User: How does this starting nanobody sit on its target, the acetolactate synthase 2 small subunit from Gammaproteobacteria?

Nanobody: DVQLVESGGGLVQPGGSLRLSCAASGRTSSLSFTGWFRQAPGKEREFIGAINLSDGTTYYAVSEKGRFTISRDNSKNTLYLQMNSLRPEDTAVYYCAATRSSLINSLIESADYWGQGTLVTVSS

Target: MMHTLAITVQQRPEVLERVLRVTRHRGFTVTNMQMRLLDDASMALDMQVQAERAIELLSNQLDKLIDVTHCEVLTQASAKQRAHA

Backbone model:
Amino acid sequence: MMHTLAITVQQRPEVLERVLRVTRHRGFTVTNMQMRLLDDASMALDMQVQAERAIELLSNQLDKLIDVTHCEVLTQASAKQRAHA
Amino acid sequence: DVQLVESGGGLVQPGGSLRLSCAASGRTSSLSFTGWFRQAPGKEREFIGAINLSDGTTYYAVSEKGRFTISRDNSKNTLYLQMNSLRPEDTAVYYCAATRSSLINSLIESADYWGQGTLVTVSS
């Protein structure tokens, strides 16, 4: 099962390390990650994860982190599988 | 320099279907993602899903999976939202949005361009 998490965090020391630590401890493998600083000193993070566990186990824990201001769970579909309009 | 115009909204009975369109014009080659949001009266705006314009991958909010499908035409200037099995709680203004950023979270948090919205009413 593969999910993309759209995570917004405050730019604080160790925040990215903490996000990655929670992800590993919940049994999710990071397969892709991109990050960009935003104008308001927050960081936008796209993190793609894979696991055989419910994504809520991870997203609920990330929402509890004090520096995480938003966590949106997204389901991906390949363009090859979704050609119908 | 980028304009987004939604169309296709209207009145539909519960259980019905509707396809929304978002026409993009102007300097569209700089866009990385386009997507759909909705806002019901008195509620916060809600992300529905998006498409990566470079590789065609679609993304959906988990809460909206199963009934809505995002697609585009081959010119990449028109985005579609196919809505099936509509319910009264789907009543909202539906917005198209786009970002130049390679991050989908930039679309969700602070899209660069927005349309004016198209009203969808689902009423028995």

Reply: Its CDR2 and adjoining framework pair backbone to backbone with the target strand at V73, T75 and A77. CDR3 lies across the strands bearing target A6, T8, R36 and D46, while binder F47, Y59, I104 and I108 surround target L74. Numbering is sequential along each chain.

All structures and binding effects here come from computational prediction, not measurement. Each variant is compared with the template, the best design so far.

User: What do the binder replacements T58F and S110R do?

Reply: Together they outperform the start in silico, and this variant becomes the template. F58 keeps the backbone hydrogen bond to target A77 and adds packing along A77, S78 and A79. Where S110 has no steady partner, arginine reaches target L38 and forms salt bridges with D39 and D40. Either replacement could supply the gain.

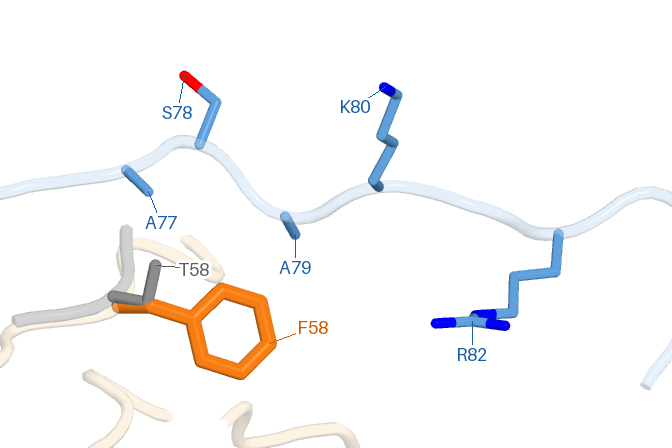
T58F, with the old side chain gray, the new one orange, and target residues including A77, S78 and A79 blue. Here and below, any dashes link polar atoms that lie close in one sampled model; the text follows the consensus of the predictions, so the two can differ.

User: What about S102P with E109L?

Reply: The pair underperforms in silico. Binder position 102 only grazes target Q34 either way. L109 still touches target T8 but cannot make glutamate's hydrogen bond, and binder R110 leaves target L38. Those losses, or proline's rigidity, may be responsible.

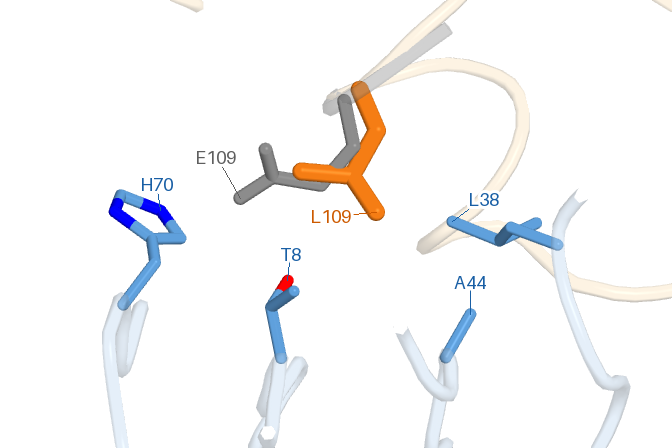
E109L beside target T8, L38, A44 and H70.

User: And R110F alone?

Reply: It roughly matches the template in silico, so R110 stays. Phenylalanine gives up the salt bridges but still rests against target L38, suggesting that charge is dispensable here if packing remains.

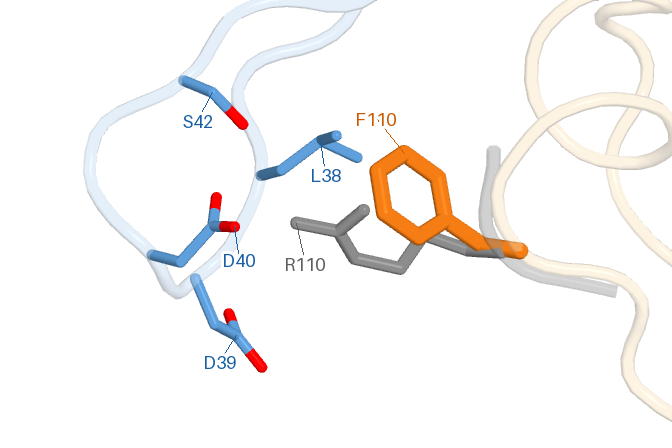
R110F near target L38, D39 and D40.

User: How do T57P and N105F fare?

Reply: They underperform badly in silico, with no reliable placement on the target. In the template, T57 touches target Q76, and N105 sits against target A6 and A44 while hydrogen bonding to I7, T8 and D46. A ring may crowd that site, or proline may distort CDR2.

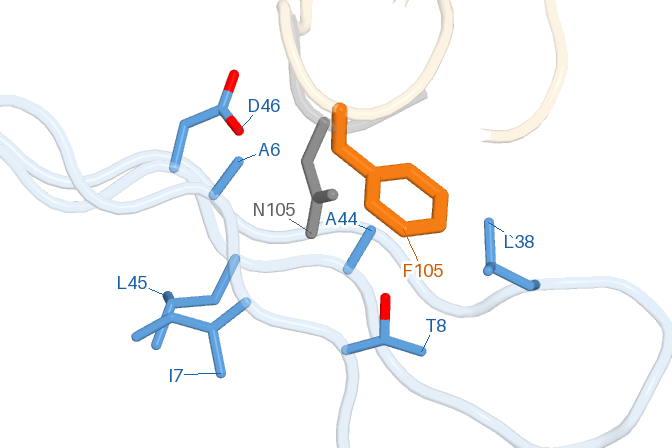
N105F among target A6, I7, T8, A44 and D46.

User: What happens with T57F and I108Y?

Reply: This variant underperforms in silico. F57 keeps target Q76 and adds S78, while Y108 trades target L74 for packing and a hydrogen bond at H70. Binder Y59 also loses L74, so uncovering that hydrophobic side chain is a plausible cost.

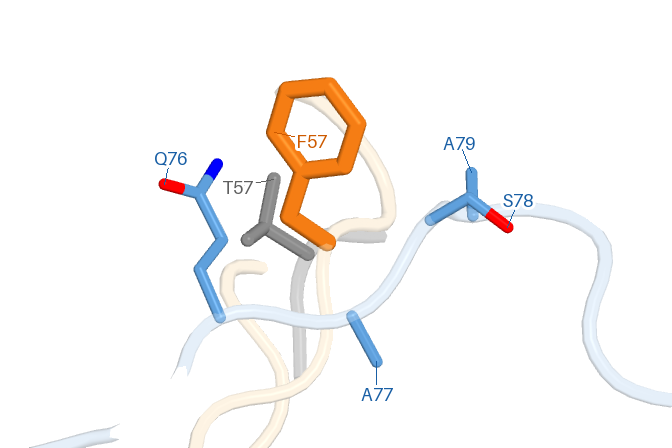
T57F beside target Q76, A77, S78 and A79.

User: And T57Q with Y59R?

Reply: In silico it underperforms by a wide margin, and its pose is uncertain. The template's T57 and Y59 both meet target Q76, and Y59 also covers L74. Arginine's charge may suit that leucine poorly, though its effect is not isolated.

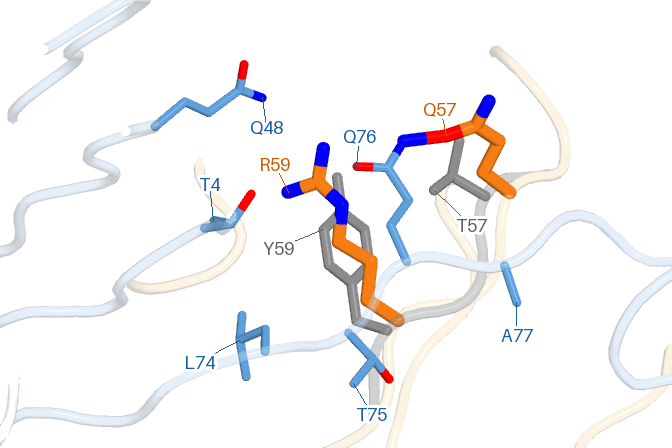
Y59R and T57Q near target T4, L74 and Q76.

User: What comes of G56D and N105Y?

Reply: They underperform heavily in silico. D56 loses glycine's backbone hydrogen bond to target A79. Y105 keeps the backbone bond to target D46 and touches L38 and A44, but forfeits the bonds to I7 and T8. Binder E109 also leaves T8, so both loops lose anchors.

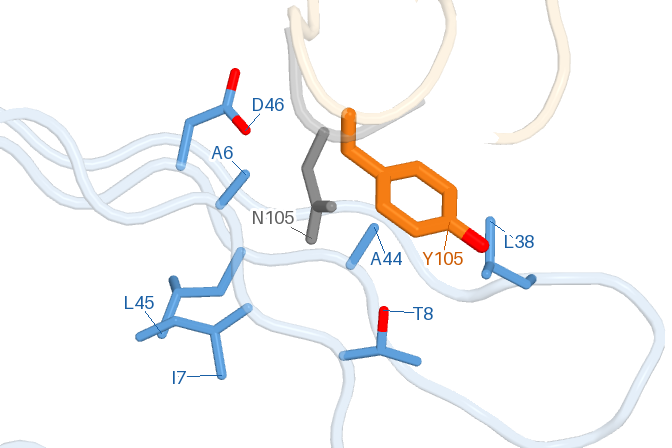
N105Y among target I7, T8, L38, A44 and D46.

User: Suppose N105Y comes with Y59D instead?

Reply: That also underperforms greatly in silico, without a dependable pose. Aspartate would put a short, charged side chain where Y59 covers target L74. Tyrosine may also fit poorly at binder position 105, but the two effects cannot be separated.

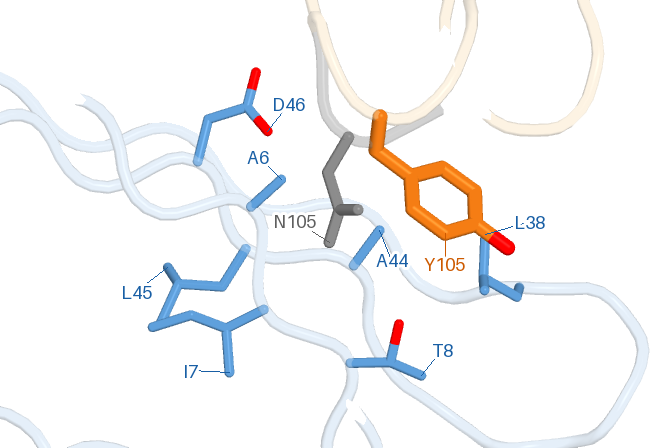
N105Y beside target A6, I7, T8 and A44.

User: How about Y59Q and S101E?

Reply: The combination underperforms in silico. Q59 retains target L74 and Q76 and adds a hydrogen bond to T4, while E101 turns serine's hydrogen bond with target R36 into a salt bridge. These contacts look favorable and do not explain the decline.

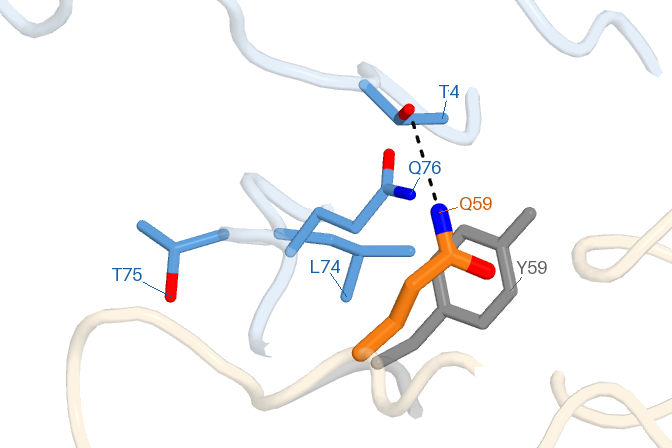
Y59Q near target T4, L74 and Q76.

User: What about I104R with R110V?

Reply: It underperforms severely in silico, and no trustworthy pose emerges. I104 normally lies against target L74 while its backbone bonds to D46. A long, charged arginine may disturb that fit, and valine cannot make R110's salt bridges.

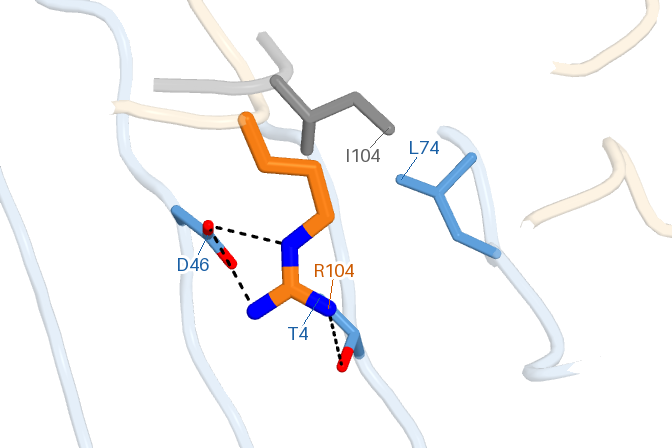
I104R beside target T4, D46 and L74.

User: What does Y59F do by itself?

Reply: It performs about level with the template in silico and is not carried forward. The ring still meets target L74 and Q76, so tyrosine's hydroxyl appears to add little.

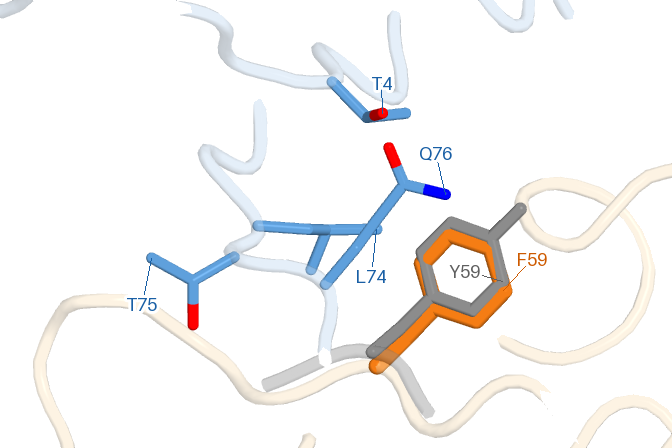
Y59F near target T4, L74 and Q76.

User: And I104N with E109N?

Reply: These replacements underperform sharply in silico, leaving the binder's placement unresolved. Asparagine is a polar substitute for isoleucine against target L74, and has less reach than glutamate toward target T8. Either could matter.

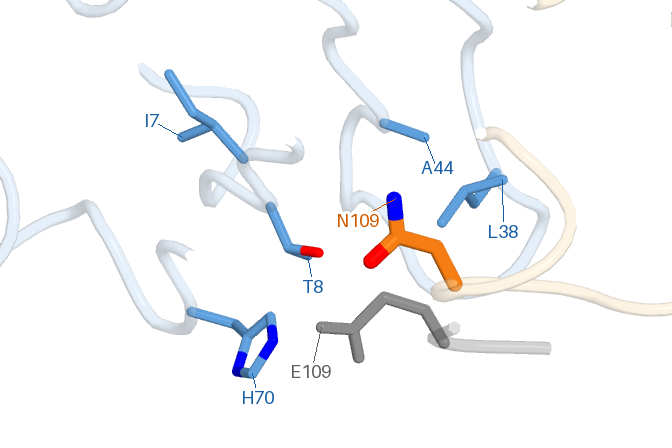
E109N near target I7, T8 and H70.

User: How does R110G compare?

Reply: Glycine underperforms in silico. It makes no lasting target contact, giving up both L38 and the salt bridges to D39 and D40. Since phenylalanine is tolerated here, the missing packing is the likelier cost.

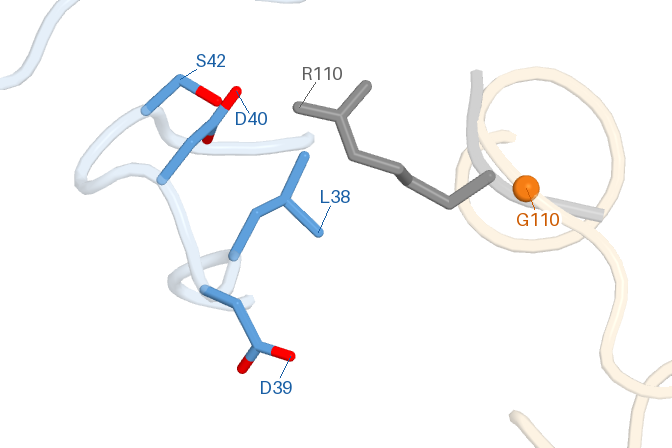
R110G beside target L38, D39 and D40.

User: What if Y59L accompanies R110G?

Reply: Then the variant underperforms by a large margin in silico. G110 again lacks a partner, while L59 retains target L74 and Q76. The drop exceeds that of R110G alone, implicating leucine, although the contacts do not show why.

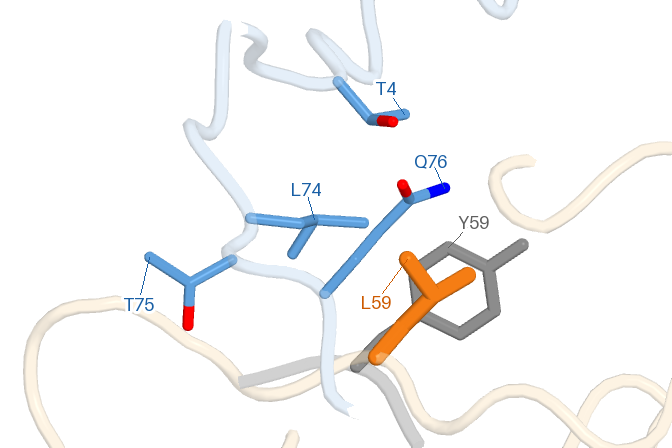
Y59L near target T4, L74 and Q76.

User: What do Y59M and N105M give?

Reply: They outperform the template in silico, and both are carried forward. M59 touches target T4 instead of L74 and Q76. M105 loses asparagine's hydrogen bonds to target I7 and T8, but keeps the backbone bond to D46 and nestles against A6, I7, T8, A44 and H70. Its flexible chain may fit where rings struggle, though this pair alone cannot assign credit.

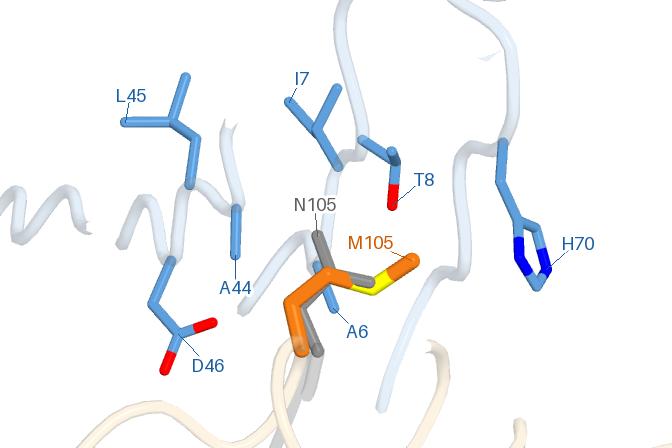
N105M among target A6, I7, T8, A44 and H70.

User: How about I104F and R110L?

Reply: In silico the pair underperforms drastically, with no convincing pose. Phenylalanine may be too bulky for isoleucine's place beside target L74, and leucine cannot keep R110's salt bridge to target D39.

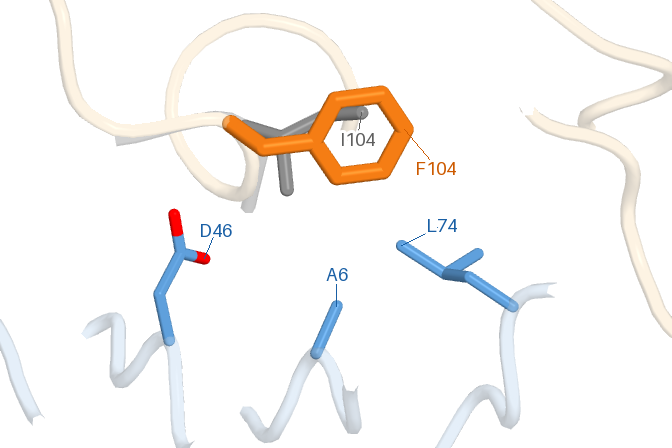
I104F beside target A6, D46 and L74.

User: What happens with M59Y?

Reply: It comes out about even in silico, so M59 stays. Tyrosine keeps target T4 and regains L74 and Q76 without clear benefit. This points to N105M as the main source of the gain from Y59M and N105M together.

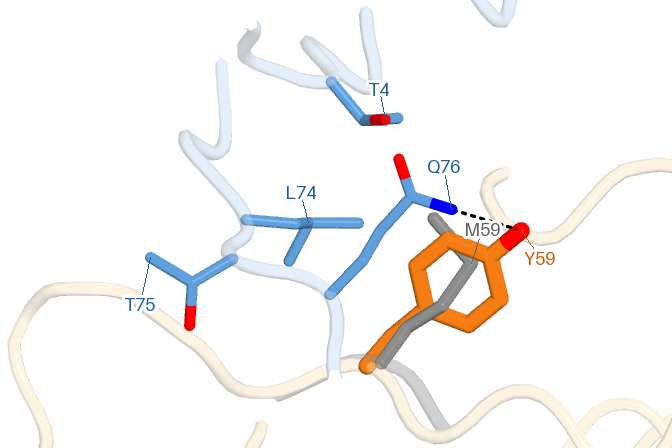
M59Y near target T4, L74 and Q76.

User: And M105T?

Reply: Threonine far outperforms methionine in silico, making this variant the template. It keeps the packing against target A6, I7 and A44 and the backbone bond to D46. It lets go of target T8 and H70 but adds hydrogen bonds to D46 and to the backbones of I7 and L45. With both a methyl and a hydroxyl, this compact side chain seems to satisfy the site's nonpolar and polar groups at once.

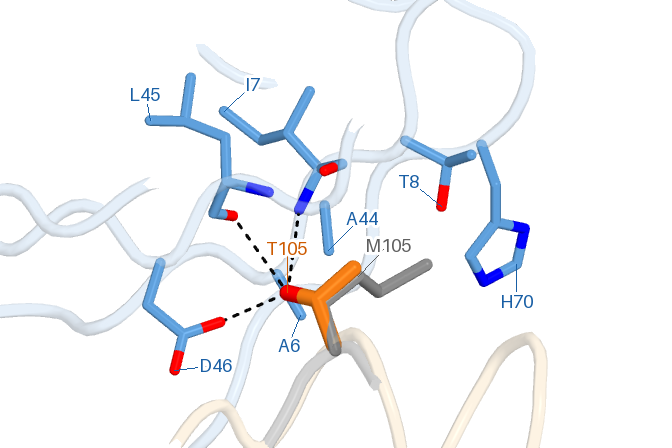
M105T among target A6, I7, A44, L45 and D46.

User: What about S106I with E109G?

Reply: That variant underperforms steeply in silico and cannot be placed with confidence. In the template, S106 just brushes target L38 and A44, and E109 leans on target T8. Isoleucine may crowd the loop, while glycine removes a contacting side chain and may loosen CDR3.

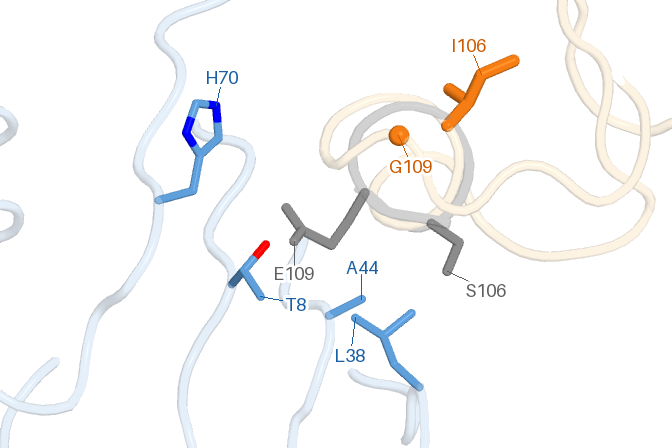
E109G and S106I laid onto the template's pose, near target T8, L38, A44 and H70.

User: Which design is best overall?

Reply: The M105T variant, which far outperforms the start in silico and has a confidently predicted interface. Relative to the start, it carries T58F, Y59M, N105T and S110R.

Its sequence: DVQLVESGGGLVQPGGSLRLSCAASGRTSSLSFTGWFRQAPGKEREFIGAINLSDGTFMYAVSEKGRFTISRDNSKNTLYLQMNSLRPEDTAVYYCAATRSSLITSLIERADYWGQGTLVTVSS

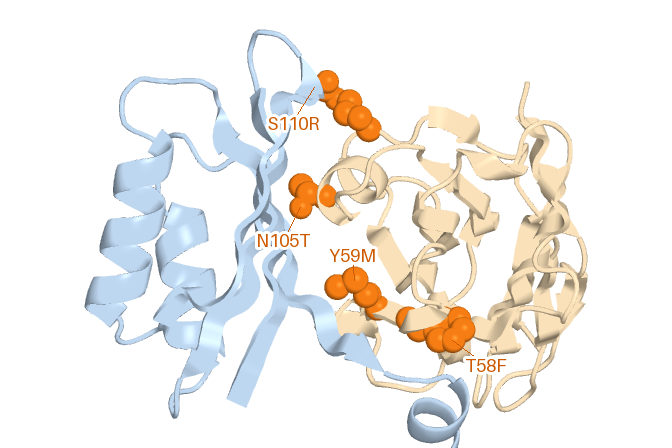
The whole final complex, with the target pale blue, the binder pale orange and the side chains that differ from the start as orange spheres.

User: So what does this target want from a binder?

Reply: The predictions favor backbone pairing from binder F58, Y60 and V62 to target A77, T75 and V73, alongside hydrophobic cover for target L74 from binder F47, M59, I104 and I108. In CDR3, L103 spans target Q34 to R36, and E109 rests on target T8.

The clearest preference is at binder position 105, for a small side chain that both packs and hydrogen bonds, as threonine does. Position 110 favors enough reach to meet target L38, whether from arginine or phenylalanine. Position 59 accepts methionine, tyrosine or phenylalanine.

The predictions argue against glycine at binder position 110. Less certainly, because these replacements come only in pairs, they also disfavor aromatic rings at 105, charged residues, glutamine or leucine at 59, and replacing the binder's T57, I104 or E109.